The target is a DUF1858 domain-containing protein, or possibly just one domain of it.

Target sequence: MKLIKKEDKIGKVLKKFPQTAEIFNEFGLYCVGCMASEYETIEEGAKAHGKKDVEIEELVKKLNLKL

The site is largely helical and has two neighbouring parts. One runs from a loop at Cys31 to Cys34 through Met35, Ala36, Glu38 and Tyr39 to Glu40. The other is a lysine-rich face made of Lys12, Lys15 and Lys16, with Asp8, Val13 and Phe17 alongside.

The binder is an antibody Fv, which starts as: VH: QVQLVQSGAEVKKPGSSVKVSCKASGYTFTNYVTEWVRQAPGQGLEWMGIIFVRRGKTDYNQRFKGRVTITADESTSTAYMELSSLRSEDTAVYYCARPTLGIMGGLALWGQGTLVTVSS VL: DIVMTQTPLSLSVTPGQPASISCRSSQSVVDDDGFTYLHWYLQKPGQSPQLLIYEGSNRVSGVPDRFSGSGSGTDFTLKISRVEAEDVGVYYCMQALETRVTFGQGTKLEIK

Folding the sequences together gives this model.
Amino acid sequence: MKLIKKEDKIGKVLKKFPQTAEIFNEFGLYCVGCMASEYETIEEGAKAHGKKDVEIEELVKKLNLKL
Amino acid sequence: QVQLVQSGAEVKKPGSSVKVSCKASGYTFTNYVTEWVRQAPGQGLEWMGIIFVRRGKTDYNQRFKGRVTITADESTSTAYMELSSLRSEDTAVYYCARPTLGIMGGLALWGQGTLVTVSS
Amino acid sequence: DIVMTQTPLSLSVTPGQPASISCRSSQSVVDDDGFTYLHWYLQKPGQSPQLLIYEGSNRVSGVPDRFSGSGSGTDFTLKISRVEAEDVGVYYCMQALETRVTFGQGTKLEIK
């Protein structure tokens, strides 16, 4: 199973691993009915929501634990 | 009714600029990207660029690098494409388009097209 | 850039006969997770393009089942089992593997 990385597109991760929606929602990155997730990486989306590098690392770690 | 309505046809001289507008209605404009595609007379489709409206993030076809600028006005739900230093080869119909949610690049909604004629 | 090559560039078809259009990409448009980023459009005379088939093989709602898409990797095919008069126009394949999309040259379908 491939590791989720901060450079991965949010929407692609959600499409491949629907269970990750819970983690994205916890970090405020899950947007029902919007296209941001299809065009933004995890890092880009997180930074757009004011997340710092430490928080992005935590997000990626939690996403991988949900696999 | 979900639609994209573009500004009217333009006739321009070489060396000038054109700015085409694309008014979105019937959907939440900031939730989508808007893309621009052009078609020279009798020719195929050529992608020009994209704007992620919420972030103002753009990406352009490198063939147009330096000449194309795509912007959006959230308050009017309108995207704009400006092409500078016009040449006769820029004569084309310019389309704005929007993908379907969940289908990256699946351009299901298209504007009616704007003919830009560059006459020497 | 991912180059999309369509063959043939022009078709002339008797009504009721099948048509087949090939689209080849310079690199795979199926990502490492197995998602296919290949779409087909029809541009009828005097109209804007319309999305016909998405992700290789899925028909947009309202598209007749005589249209089918198939293929994988770098080689994709659009088939029309029985061509009708309303099918005339130019067919484009397009890749959307990344934000920057590219179109094939187009295939003009005419009725003879």

Antibody residues carry H: or L: for the heavy or light chain and are numbered sequentially along each, while residues without a prefix are the target's. At the start, the heavy chain covers the Met35 and Tyr39 region, and acidic light-chain residues face the lysines. All structures and binding changes here come from computation, and none has been measured.

The first mutant is H:p.Phe52Tyr/H:p.Leu101Arg. H:Phe52 in CDR-H2 rests against Glu40, and H:Leu101 in CDR-H3 lies over Gly33, Cys34 and Met35. Predicted binding is essentially unchanged, so the starting sequence remains the working design. The tyrosine keeps Glu40, touches Tyr39 and hydrogen bonds to its backbone, while the arginine holds on to Met35 alone. A gain at one position may offset a loss at the other, though both could simply be neutral.

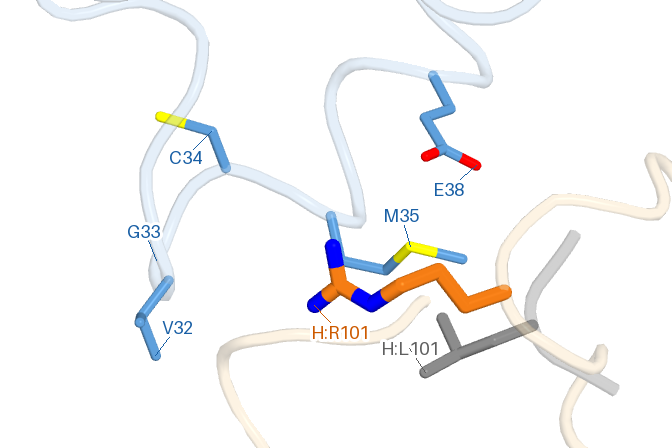
H:p.Leu101Arg beside Gly33, Cys34, Met35 and Glu38, with the old side chain in gray, the new one in orange and target residues in blue. Only one of the repeated predictions is pictured each time, with dashes for its possible hydrogen bonds; the description keeps to bonds found in a majority of the models.

H:p.Glu35Ala/H:p.Ile50Leu alters two neighbours of Tyr39: H:Glu35 in CDR-H1 only grazes it, while H:Ile50 in CDR-H2 packs against it. The modelled interaction is about as strong as before, and neither mutation is kept. The alanine has no lasting contact and the leucine merely brushes Tyr39, but the antibody shifts and H:Gly105 gains a backbone hydrogen bond to Glu38. That rearrangement may make up for the looser packing.

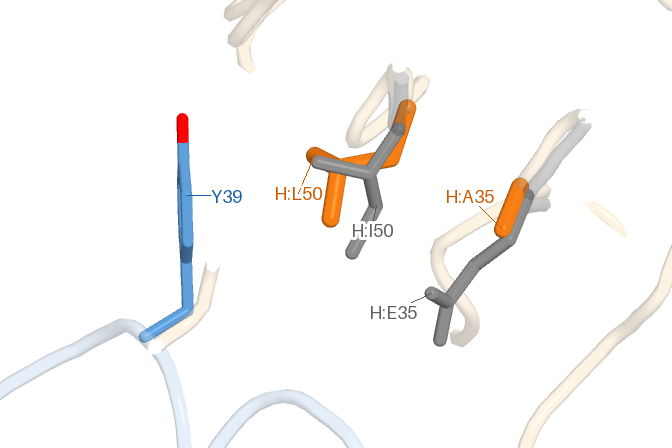
H:p.Glu35Ala/H:p.Ile50Leu around Tyr39, with the earlier antibody superimposed on the new pose.

Next is H:p.Val33Ile/L:p.Thr99Gly. H:Val33 in CDR-H1 touches both Met35 and Tyr39, and L:Thr99 in CDR-L3 just reaches Tyr39. Affinity is expected to stay about level, and the working design stays as it is. The pose moves again, placing the isoleucine against Gly33 and Cys34 with a main-chain hydrogen bond to Val32, while the glycine bonds backbone to backbone with Ala36. A different set of contacts need not be a better one.

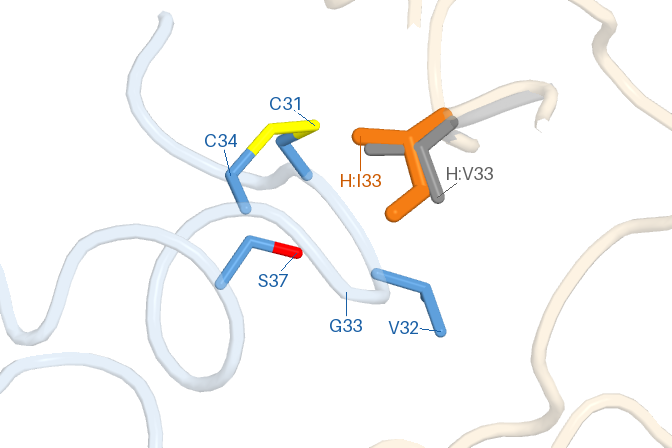
H:p.Val33Ile near Val32, Gly33 and Cys34, with the earlier antibody overlaid on the new pose.

H:p.Tyr32Ala/L:p.Asp33Gly shortens a residue in each chain. H:Tyr32 in CDR-H1 sits against Met35, and L:Asp33 in CDR-L1 forms salt bridges with Lys12 and Lys16. Predicted binding is improved, and this mutant becomes the working design. The alanine still touches Met35, whereas the glycine has no stable partner. Elsewhere, H:Arg98 comes into contact with Met35, and L:Leu97 gains a backbone hydrogen bond to Lys9. Removing the bulky ring may let Met35 settle closer to CDR-H3, but neither mutation is tested alone, so neither can take the credit.

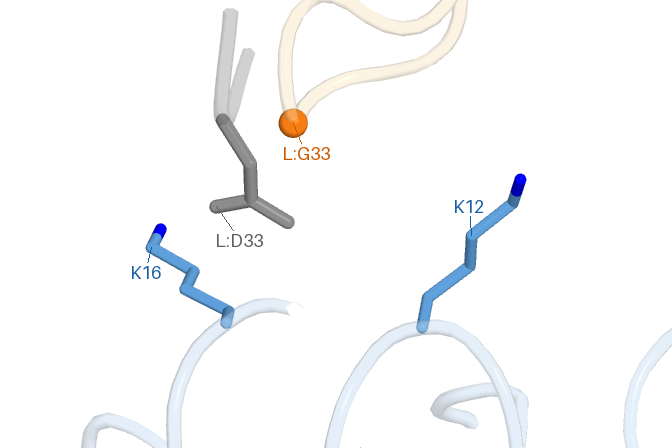
L:p.Asp33Gly opposite Lys12 and Lys16.

H:p.Met104Trp replaces a CDR-H3 methionine that lies against Glu38 and Tyr39 in the working design. The modelled interaction gets weaker, so the methionine stays. The mutant has no reliable pose from which to read contacts. Plausibly, a rigid indole cannot fit where a slender, flexible side chain does.

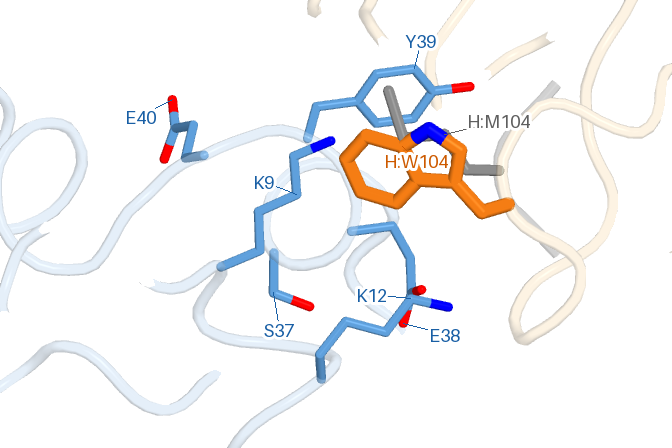
H:p.Met104Trp among Lys12, Glu38 and Tyr39, with the mutant superimposed on the working design's pose.

One residue along, H:p.Gly105Glu changes a glycine that makes a backbone hydrogen bond to Tyr39. This is expected to reduce affinity sharply, and it is dropped. The complex cannot be placed with confidence, so any explanation is tentative. Glycine needs little room and allows backbone angles that other residues resist, and the loop may depend on either property. An added negative charge near Glu38 could make matters worse.

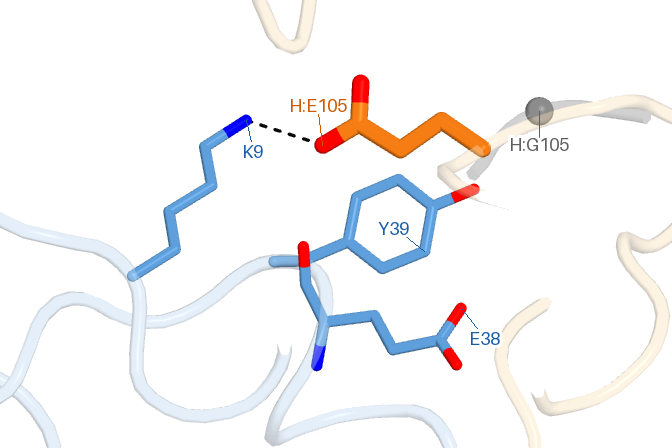
H:p.Gly105Glu with Lys9, Glu38 and Tyr39.

H:p.Ile50Val trims one carbon from the CDR-H2 isoleucine that supports Tyr39. Predicted binding is reduced, and the isoleucine is retained. No dependable pose emerges, but valine may be too short to reach the ring well. Leucine, the same size as isoleucine, is tolerated in the earlier mutant, although there it comes with a second mutation and a shifted pose.

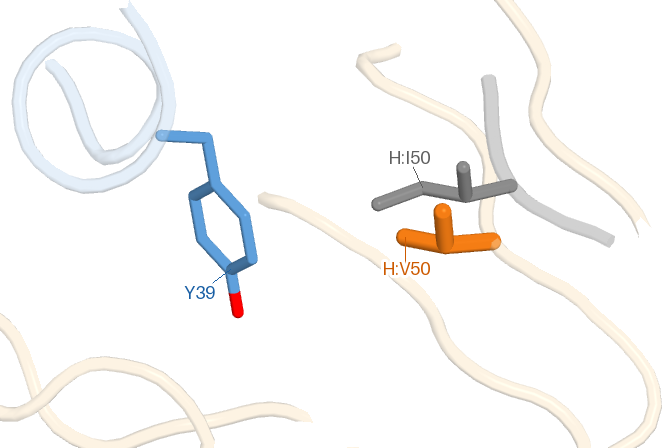
H:p.Ile50Val next to Tyr39.

In CDR-H1, H:p.Asn31Gly removes the side chain of a residue that touches Cys34 and shares a main-chain hydrogen bond with Met35. The modelled interaction gets much weaker, and the mutation is set aside. The new geometry is too uncertain to describe. Glycine could in principle make the same backbone bond, so the likely cost is lost packing or a floppier loop that no longer holds that bond in position.

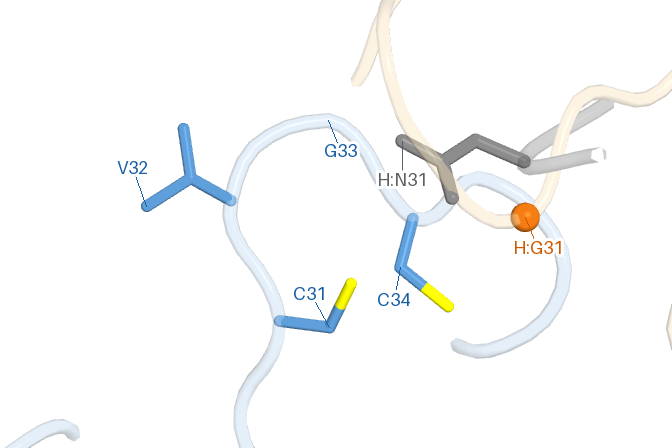
H:p.Asn31Gly beside the target loop from Cys31 to Cys34.

H:p.Arg98Met puts an uncharged side chain at the base of CDR-H3, where the arginine leans on Met35. Expected affinity falls, so the working design keeps its arginine. The new methionine makes no persistent target contact. H:Ala32 also loses Met35, and both H:Met104 and H:Gly105 let go of Tyr39. New contacts form from H:Tyr27 to Met35, H:Asn31 to Gly33 and H:Glu35 to Tyr39, apparently without compensating. Such widespread changes suggest that the arginine helps organise the heavy-chain loops.

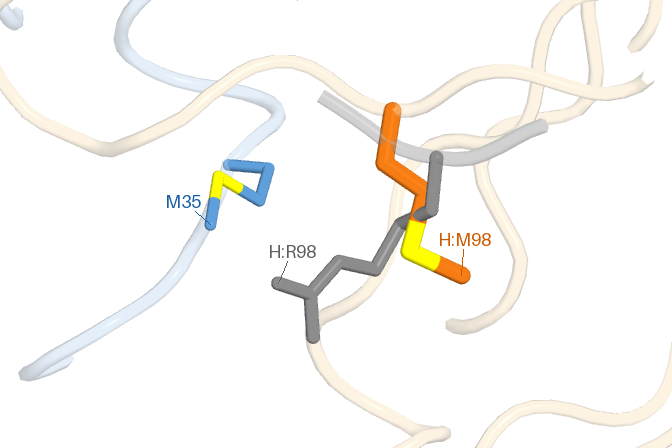
H:p.Arg98Met alongside Met35.

H:p.Arg55Tyr/H:p.Gly105Pro involves CDR-H2 and CDR-H3. H:Arg55 forms a salt bridge with Glu40 and touches Ala48, while H:Gly105 has its backbone bond to Tyr39. Predicted binding is greatly reduced, and neither mutation goes forward. There is no trustworthy structure, but tyrosine cannot supply the positive charge, and proline both restricts the backbone and lacks an amide hydrogen. Together with the glutamate mutant, this points to a need for H:Gly105, leaving the cost of losing H:Arg55 unknown.

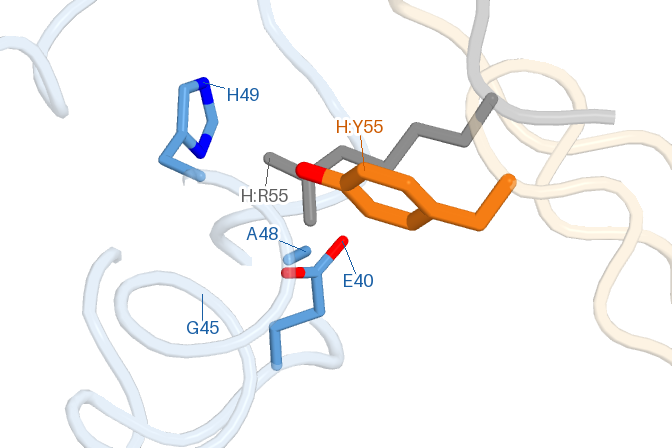
H:p.Arg55Tyr near Glu40, Ala48 and His49.

L:p.Glu98Asp shortens an acidic CDR-L3 residue that only skims Lys9. There is no appreciable change in predicted binding, and the glutamate stays. The aspartate has the same marginal contact with Lys9, as seems reasonable for a charge-preserving swap at the rim.

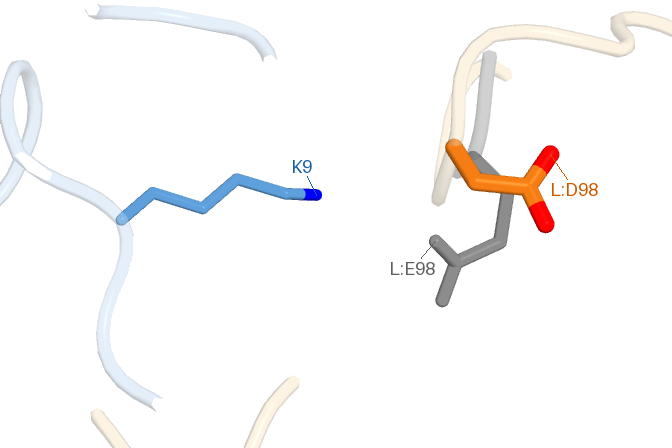
L:p.Glu98Asp by Lys9.

L:p.Gly33Tyr returns to CDR-L1, where the glycine introduced earlier has no regular contact with the target. The modelled interaction gets stronger, and the tyrosine joins the working design. It nestles among Lys2, Asp8, Lys12, Val13, Lys16 and Phe17, with a hydrogen bond to Asp8 and a backbone hydrogen bond to Lys16. Tyrosine probably suits this patch because the hydrocarbon stems of the lysines, with Val13 and Phe17, offer a nonpolar surface that neither glycine nor aspartate can cover.

CDR-H3 adjusts as well. H:Leu101 and H:Gly102 engage Glu38, H:Met104 trades Tyr39 for Lys12, and H:Pro99 leaves Met35. H:Gly105 loses its bond to Tyr39, which hints that this glycine matters more for its size or conformation than for that bond.

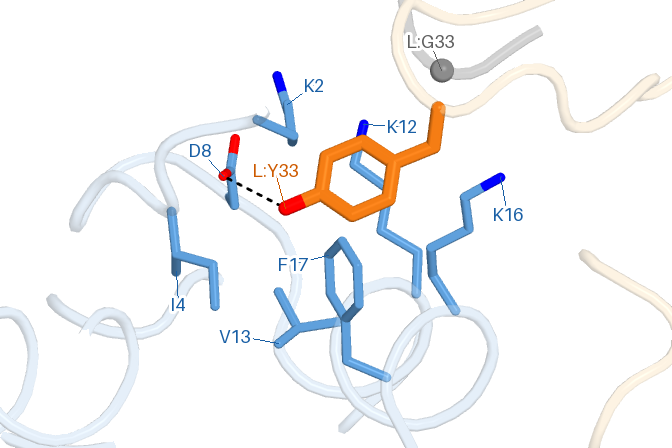
L:p.Gly33Tyr amid Asp8, Lys12, Val13, Lys16 and Phe17.

H:p.Phe52Ile exchanges the CDR-H2 ring, by now resting on Ala36 and Tyr39, for a branched aliphatic side chain. It is expected to enhance affinity and is carried forward. The isoleucine touches the same residues, while H:Pro99 regains Met35 and H:Leu101 loses Glu38. These contacts do not clearly explain the gain. A more compact side chain may fit better, which is compatible with the lack of improvement in the earlier double mutant carrying tyrosine here.

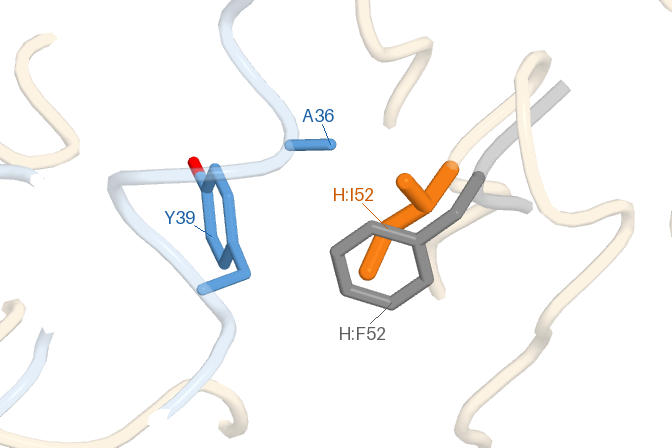
H:p.Phe52Ile against Ala36 and Tyr39.

H:p.Lys57Asn/L:p.Glu55Trp takes a charge out of each chain. H:Lys57 in CDR-H2 hardly reaches Glu44, and L:Glu55 in CDR-L2 makes a salt bridge with Lys15. Predicted binding drops steeply, and the working design is left alone. The mutant's placement is unresolved. Replacing a salt bridge with a bulky indole seems the likelier cause, but the two effects cannot be separated.

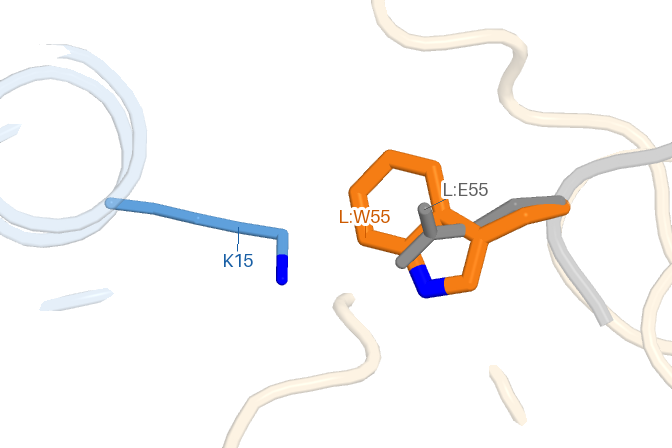
L:p.Glu55Trp facing Lys15.

H:p.Gly102Ala adds a methyl group to a CDR-H3 glycine that has backbone hydrogen bonds to Lys15 and Glu38. The result is a weaker modelled interaction, so the glycine is kept. The alanine loses those bonds and only brushes Lys15. H:Met104 picks up Lys15, but H:Ala32 and H:Arg98 both lose Met35. Even a methyl group appears enough to disturb the loop's close approach.

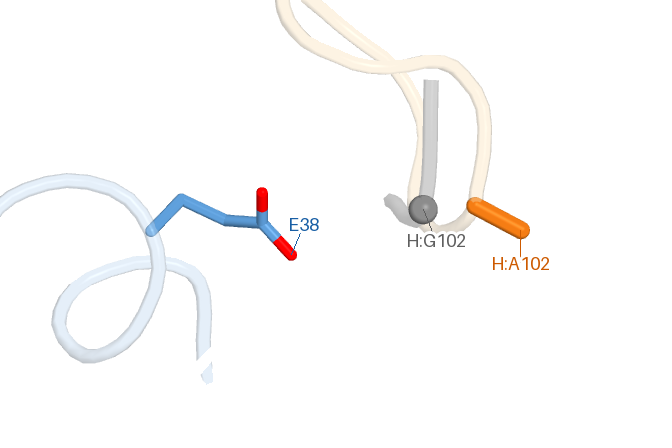
H:p.Gly102Ala near Glu38.

The best design overall is the one reached with H:p.Phe52Ile. Relative to the start it carries H:p.Tyr32Ala/H:p.Phe52Ile/L:p.Asp33Tyr, and its predicted binding is greatly improved, although the interface is modelled with only moderate confidence.

Final sequence: VH: QVQLVQSGAEVKKPGSSVKVSCKASGYTFTNAVTEWVRQAPGQGLEWMGIIIVRRGKTDYNQRFKGRVTITADESTSTAYMELSSLRSEDTAVYYCARPTLGIMGGLALWGQGTLVTVSS VL: DIVMTQTPLSLSVTPGQPASISCRSSQSVVDDYGFTYLHWYLQKPGQSPQLLIYEGSNRVSGVPDRFSGSGSGTDFTLKISRVEAEDVGVYYCMQALETRVTFGQGTKLEIK

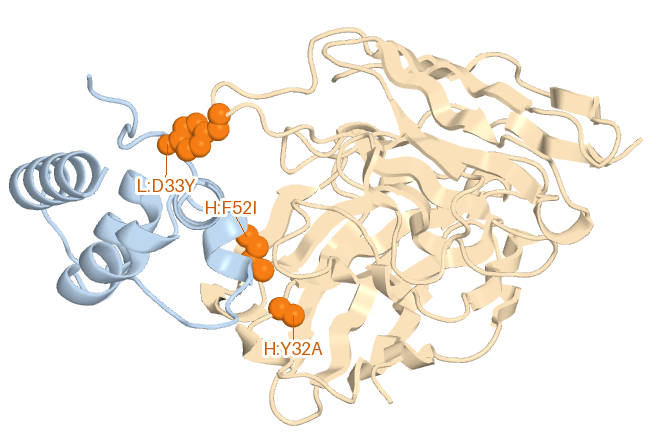
The whole final complex, with the target in pale blue, the antibody in pale orange and the side chains that differ from the start as orange spheres.

For this target, the predictions favor a snug, mostly nonpolar cradle around Met35 and Tyr39. H:Ala32, H:Val33, H:Arg98, H:Pro99 and H:Leu101 surround the methionine, while H:Val33, H:Ile50, H:Ile52 and L:Thr99 meet the tyrosine, with medium-sized aliphatic side chains preferred at the CDR-H2 positions. H:Asn31 adds a main-chain bond to Met35, H:Arg55 pairs with Glu40, and CDR-H3 fares best with H:Gly102 and H:Gly105 intact. On the lysine-rich face, they favor an aromatic residue that can also hydrogen bond, L:Tyr33, next to L:Phe35. Acidic side chains flank these, with L:Asp31 and L:Asp32 pairing with Lys12 and L:Glu55 with Lys15.

The predictions argue against adding side chains to those CDR-H3 glycines, putting tryptophan in place of H:Met104, shrinking H:Asn31 or H:Ile50, and swapping H:Arg98 for methionine. Less certainly, since the evidence comes from double mutants, they also argue against giving up the salt bridges to Glu40 and Lys15.